The starting design is a 63-residue helical minibinder against a magnesium-dependent phosphatase from lamiids.

Target sequence: MGDEKVKNEAMEIMGLFQVLPRLVVFDLDYTLWPFYCECRSKNEKPSMYPQAKGILHAFKDKGVNVAIASRSPTPDIANAFLQKLEIKSMFVAQEIFSSWTHKTEHFQKINRKTAVPYNEMLFFDDENRNIQAVKSLFVNCSKHSVDSNNYITCQSRSNKCYMQILEIHIVS

Starting binder: VAELWEKLLREIDPSFRFLRRVFAELAEFDEARGGEPSPDDLRRIIRRLSRIHERYLRARRRR

Modelled complex:
């Protein structure tokens, strides 16, 4: 019920932009849901952040694919929760595994599976180390992937979501 | 200016973390590719986010 209204509002907002990414990659913990999976029971009933499911549907309706890059040490719990929330099939790639590379390996696998260039992806993660690692991947892959588009996209996923919209106003 | 920022933060509470992050990042992606969201566009985005939150609060009160 509320998901359809959220989807419609989200699509209206997306319509204000001239360019949308071809693929949006999501972290799970504290990105789609407000907890760490390893601190939960596989059998419990999970909840997402409010309106998250409606936004995922809005992406699909706008022709933007979605994928998962998660360093969760408990992929069985994460997958069980994705199934219980009925969103697992929405993701064209689901890379859920522990990694020393802070998601460099996740993005390499997603790129192979989807054939989407890194600079056409938008990545949501709240941990700066993951953002830095993905930025290094872009630097290592191509000199032009160091350009402002790739750099800004990777950097802006971190703790600065509101800063770019209201940058001057956020500095206190 | 700082007062406008604080007012906007109060309207977009932490329970809408996913929502806030998604649209801030989409705006940055668009801007990096030559999109120039106007101040009016940014205000419209914030107003729509606030309306989504308001509907959630009304639904919670009715239980």
């Amino acid at each position: 019920m509320g998901d359809e209204k959220v989807k419609n509002e989200a699509m209206e907002i997306m319509g204000l932009f001239q360019v949308l990414p071809r693929l949006v990659v999501f972290d799970l913990d504290y990105t789609l849901w407000p907890f760490y999976c390893e601190c939960r029971s596989k059998n419990e009933k999970p909840s997402m952040y409010p309106q998250a499911k409606g936004i995922l549907h809005a992406f699909k309706d706008k022709g933007v694919n979605v994928a998962i890059a998660s360093r969760s040490p408990t992929p069985d719990i994460a997958n069980a929760f994705l199934q219980k929330l009925e969103i697992k099939s929405m993701f064209v790639a689901q890379e859920i595994f522990s990694s020393w590379t802070h998601k460099t390996e996740h993005f390499q696998k997603i790129n192979r599976k989807t054939a989407v260039p890194y600079n056409e992806m938008l990545f949501f993660d709240d941990e700066n180390r993951n953002i830095q690692a993905v930025k290094s991947l872009f630097v290592n892959c191509s000199k032009h992937s160091v350009d402002s588009n790739n750099y800004i996209t990777c950097q802006s996923r971190s703790n600065k979501c509101y800063m770019q919209i209201l940058e001057i106003h956020i500095v206190s | 200016v700082a007062e406008l920022w604080e007012k906007l933060l109060r309207e977009i509470d932490p329970s809408f973390r996913f929502l806030r992050r998604v649209f801030a990042e989409l705006a940055e992606f668009d801007e990096a590719r030559g999109g120039e969201p106007s101040p009016d566009d940014l205000r419209r985005i914030i107003r729509r986010l606030s309306r989504i939150h308001e509907r959630y609060l009304r639904a919670r009160r009715r239980r």

The binder's second helix lays Phe18, Val22, Phe23 and Leu26 on a largely hydrophobic surface, while its third runs along the target's Glu9, Ile13 and Leu16. All structures and binding outcomes here come from computation, not experiment. Each design is compared with the incumbent, the best so far.

L26A+D30F is predicted to weaken binding greatly, and yields no reliable pose. The binder's Leu26 had nestled among the target's Met14, Phe17, Pro21, Phe59 and Leu122, while Asp30 hydrogen-bonded to the target backbone at Gln18 and Val19. Alanine probably leaves a cavity, and phenylalanine cannot make those bonds.

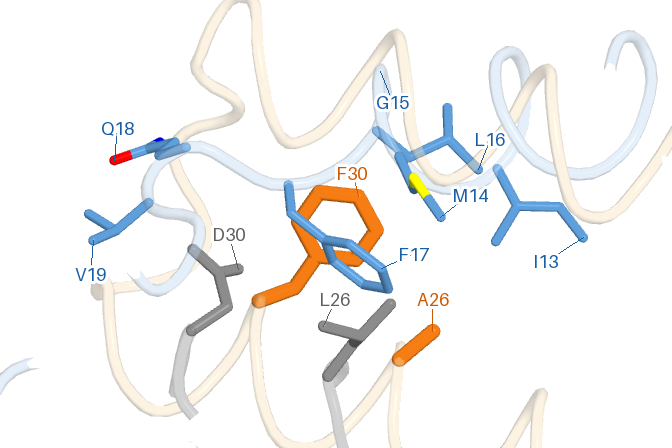
L26A+D30F overlaid on the earlier pose near the target's Met14, Phe17, Gln18 and Val19, with old side chains gray, new ones orange and target residues blue. These views use one predicted model apiece and draw its polar contacts as dashes; a bond that most other predictions lack is treated as absent in the text.

E25G+E28L is expected to enhance affinity and becomes the incumbent. Glu25 had pressed against the target's Leu122 and Phe124, which glycine only grazes, and Leu28 gains contact with the target's Gln164 and Leu166. Removing charge from this greasy patch may help. As the pose shifts, the binder's Arg21 also bonds to the backbone of the target's Tyr30.

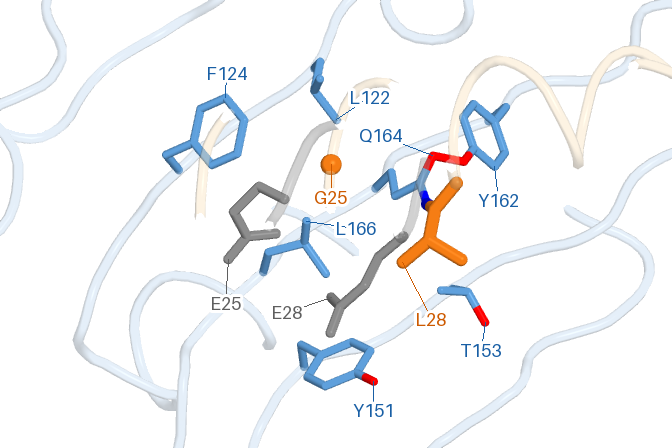
E25G+E28L beside the target's Leu122, Phe124, Gln164 and Leu166.

E6P+L19M is predicted to be tolerated, without gain. Pro6 only brushes the target, and Met19 rests more fully on the target's Ile55 than leucine did. The binder's Arg17 and Arg21 gain salt bridges to the target's Asp126, but these added contacts do not displace the incumbent.

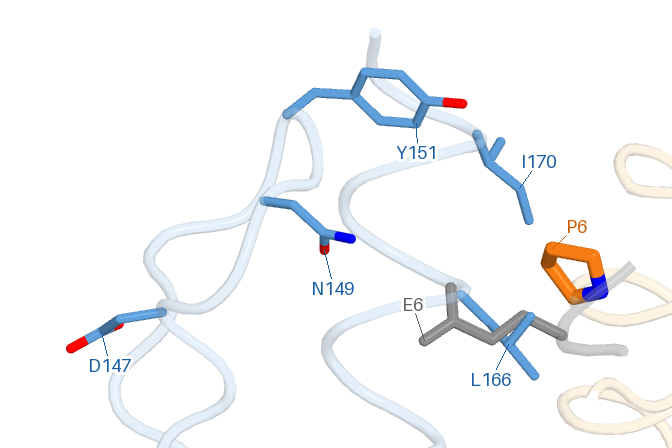
E6P near the target's Leu166 and Ile170.

For F18Y+L26A+D30E+A32S, the predicted effect is strongly negative, with no dependable pose. The swaps shrink Leu26, lengthen the hydrogen-bonding Asp30 and add hydroxyls at two packing positions, including Phe18 in a pocket lined by the target's Phe26, Leu32, Tyr49, Ala52 and Ile55. Any of these could contribute.

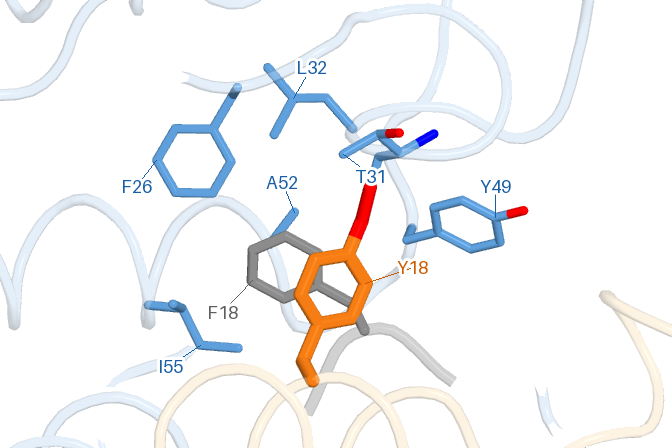
F18Y among the target's Phe26, Leu32, Tyr49 and Ile55.

F29W+D30Q+R33Q+I45V is expected to reduce affinity. Trp29 and Val45 keep most of their predecessors' contacts. However, Gln30 loses the backbone bond to the target's Val19, and Gln33 loses both the bond to the target's Asn119 and the salt bridge to its Glu120, making weaker polar anchoring a plausible cause.

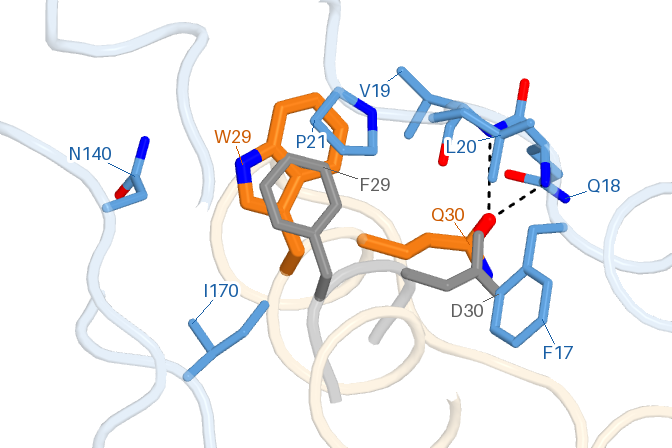
F29W+D30Q along the target's Phe17 to Pro21.

V22F+A32L is predicted to be severely damaging, and no pose is trustworthy. Val22 had fitted against the target's Phe59 and Phe124, and Ala32 against its Tyr162. Both replacements are larger, which suggests crowding.

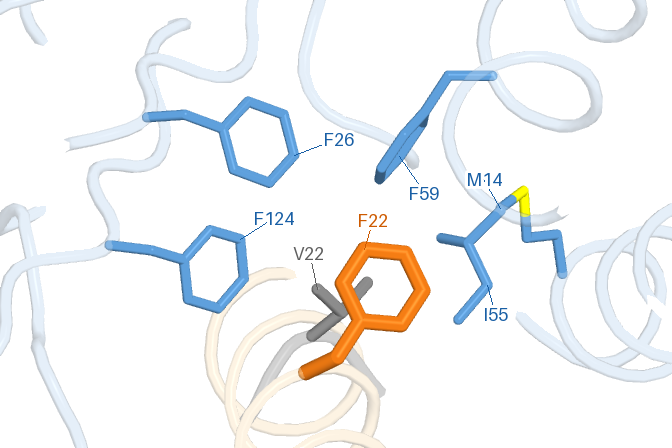
V22F near the target's Phe59 and Phe124.

G34L+R55I is predicted to weaken binding. Leu34 adds packing on the target's Gln18 and Val19, but the binder's Ile55 gives up arginine's salt bridge to the target's Glu9. That loss, or removing a flexible loop glycine, may outweigh the gain.

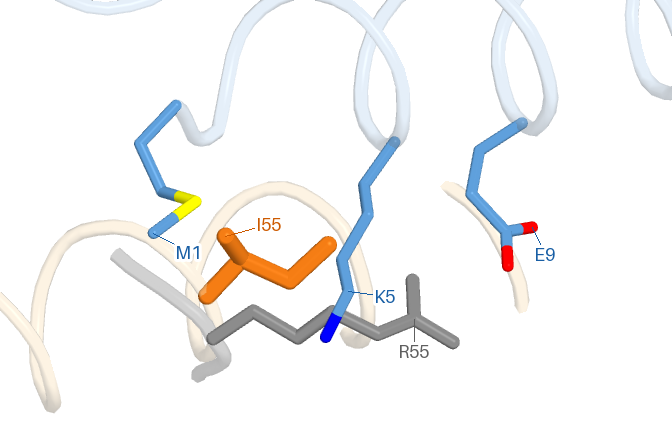
R55I beside the target's Met1, Lys5 and Glu9.

With R17F+F18T+L28I+A32Y, expected affinity falls steeply and the pose is uncertain. Arg17 had little contact to lose. Threonine probably underfills the pocket that held Phe18, though branching at binder position 28 and bulk at 32 could also disturb packing.

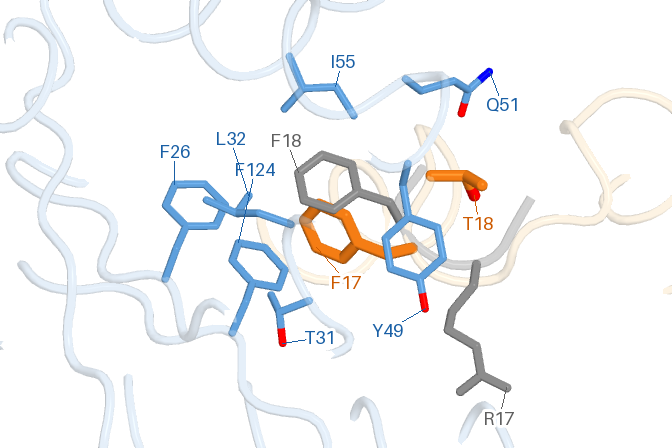
R17F+F18T near the target's Phe26, Leu32, Tyr49 and Ile55.

A2R+F29R+E36K+P37L is predicted to be advantageous, and all four swaps carry forward. Phe29 had spread over the target's Val19 to Pro21. Arg29 still lies against the target's Pro21 and Leu122, and adds a backbone bond to its Asn119 and a salt bridge to its Glu120. Leu37 reaches the target's Leu16 and Phe17, where proline had no lasting contact. Arg2 and Lys36 only skim the surface, so positions 29 and 37 seem the likelier contributors.

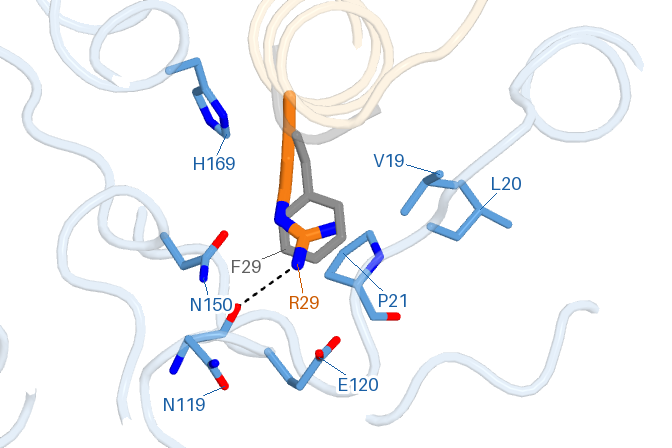
F29R beside the target's Pro21, Asn119 and Glu120.

R33E+R55Q has a negative predicted effect. Glu33 drops the bond to the target's Asn119, and the binder's Arg29 loses its salt bridge to the target's Glu120, perhaps because another acid now sits nearby. Gln55 ends the like-charge encounter with the target's Lys5 but hardly contacts it.

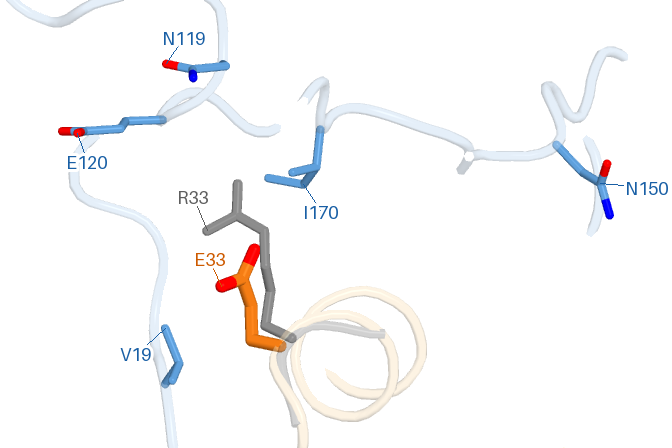
R33E near the target's Val19, Asn119 and Glu120.

R2E+E6Y+L26V+R48Y is predicted to weaken binding sharply, leaving no credible pose. Binder positions 2 and 6 were peripheral. Valine may be too short for the pocket that held Leu26, and tyrosine cannot reproduce Arg48's salt bridges to the target's Glu9 and Glu12.

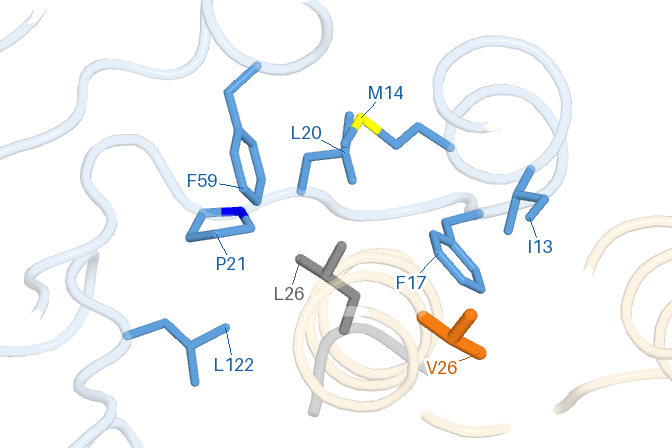
L26V overlaid on the earlier pose among the target's Met14, Phe17, Pro21, Phe59 and Leu122.

E6R+R55E leaves predicted binding about unchanged, so the incumbent stays. Arg6 makes no lasting contact, and Glu55 turns a like-charge encounter with the target's Lys5 into a salt bridge. This exposed edge apparently accepts either charge.

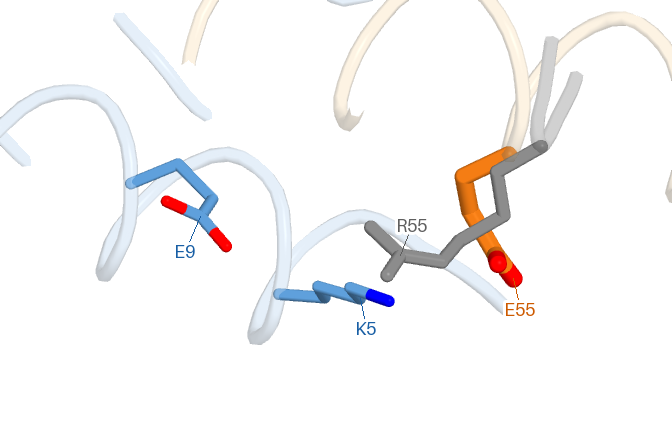
R55E beside the target's Lys5 and Glu9.

R2Q+L28V+R29S+L37I is expected to reduce affinity. Ser29 forfeits arginine's bonds to the target's Asn119 and Glu120, Val28 lets go of the target's Leu166, and Ile37 lets go of its Leu16. The cost is probably shared.

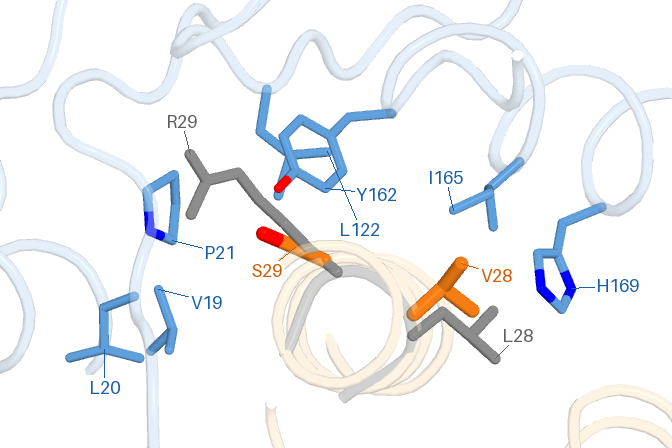
R29S+L28V near the target's Pro21, Leu122 and Tyr162.

F16Y+F18Y is predicted to be highly damaging. Tyr16 withdraws from the target's Pro50, and Tyr18 no longer reaches the target's Phe26 and Leu32. A hydroxyl seems poorly suited to that nonpolar pocket, although the two swaps cannot be separated.

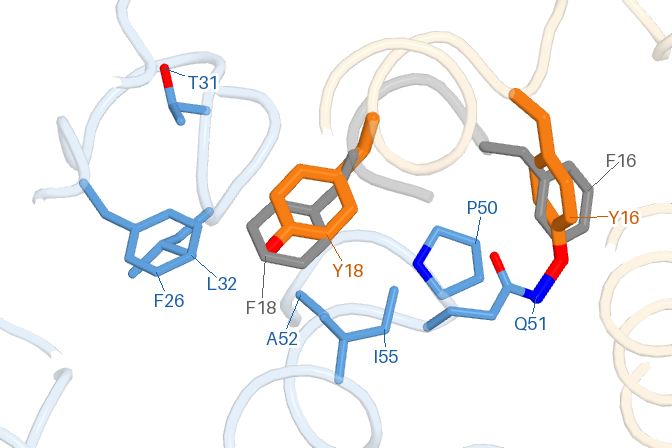
F18Y+F16Y near the target's Phe26, Leu32, Pro50 and Gln51.

F18Y+V22T+R33H+I52L also has a strongly negative predicted effect. Tyr18 again misses the target's Phe26 and Leu32, Thr22 loses the target's Phe124, and His33 loses the bond to its Asn119. Leu52 gains a backbone hydrogen bond with the target's Gln51, apparently too little to compensate.

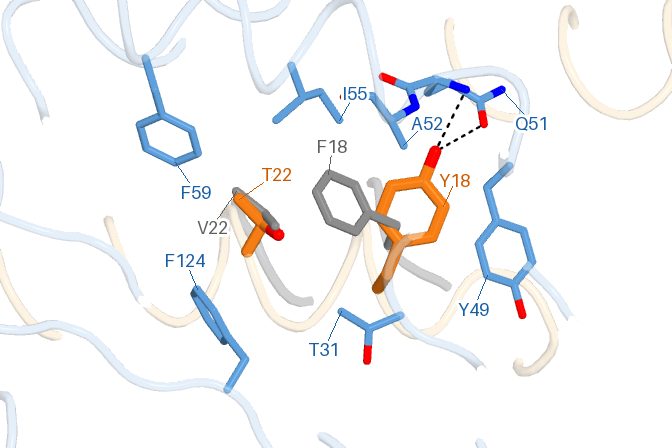
F18Y+V22T near the target's Tyr49, Ile55, Phe59 and Phe124.

R17H+G25L is predicted to weaken binding. His17 adds a backbone bond to the target's Tyr30, and Leu25 meets the target's Phe124 and Ile152 where glycine made scant contact. These gains do not explain the outcome, though the pose shifts and the binder's Phe18 loses the target's Tyr49. Bulk at position 25 may hinder seating.

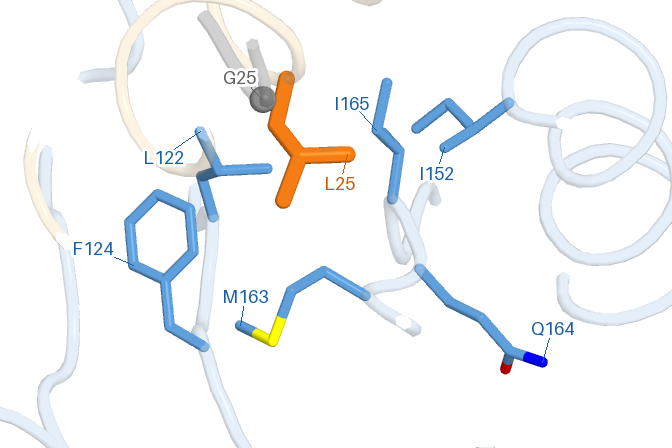
G25L beside the target's Leu122, Phe124 and Ile152.

I45V+R48M is predicted to strengthen binding greatly and takes over as the incumbent. Val45 keeps the target's Ile13 but releases its Leu16 and Phe17. Met48 trades arginine's salt bridges for packing along the target's Glu9, Glu12 and Ile13, while the binder's Arg44 now pairs with Glu12. A flexible nonpolar chain may suit this spot, though neither swap is tested alone.

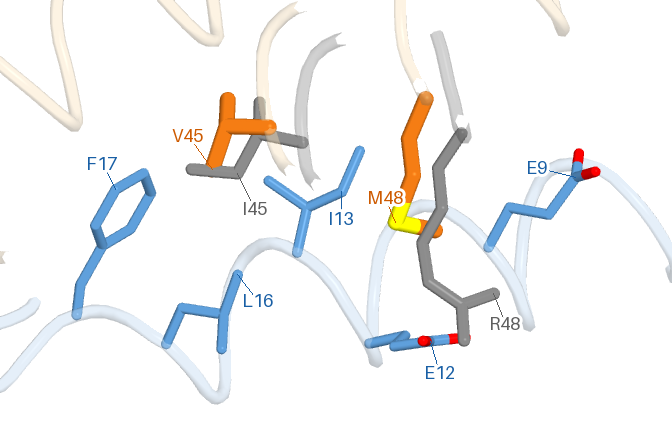
R48M+I45V against the target's Glu9, Glu12, Ile13, Leu16 and Phe17.

This last design is the best overall, carrying A2R+E25G+E28L+F29R+E36K+P37L+I45V+R48M. Its modelled interface is confident, and its predicted binding is far stronger than the starting design's.

Final binder: VRELWEKLLREIDPSFRFLRRVFAGLALRDEARGGKLSPDDLRRVIRMLSRIHERYLRARRRR

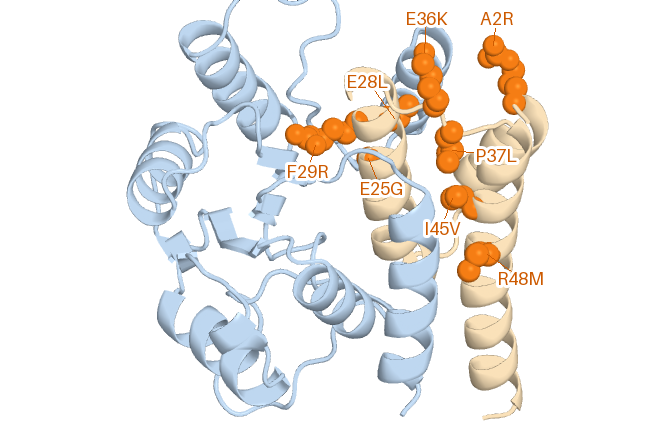
The final complex, with the target pale blue, the binder pale orange and side chains that differ from the start shown as orange spheres.

Because the swaps come in groups, the preferences at single positions are inferences. The predictions favor a closely fitted hydrophobic core on the binder's second helix: Phe18 against the target's Phe26 and Leu32, compact Val22 against its Phe59 and Phe124, and Leu26 among its Met14, Phe17 and Pro21. The binder's Phe23, never varied, adjoins this core. Glycine at 25 and leucine at 28 accompany better predicted binding.

Beside the core, the predictions favor the binder's Asp30 bonding to the target backbone at Gln18 and Val19, with Arg29 and Arg33 engaging the target's Asn119 and Glu120 region. They also favor nonpolar Leu37, Val45 and Met48 along the target's Ile13 to Phe17 stretch, with Arg44 meeting the target's Glu12. They disfavor hydroxyls at binder positions 18 and 22, a smaller residue at 26, extra bulk at 22, 25 or 32, and replacements for Asp30 or Arg33. Added peripheral salt bridges do not by themselves ensure a predicted gain.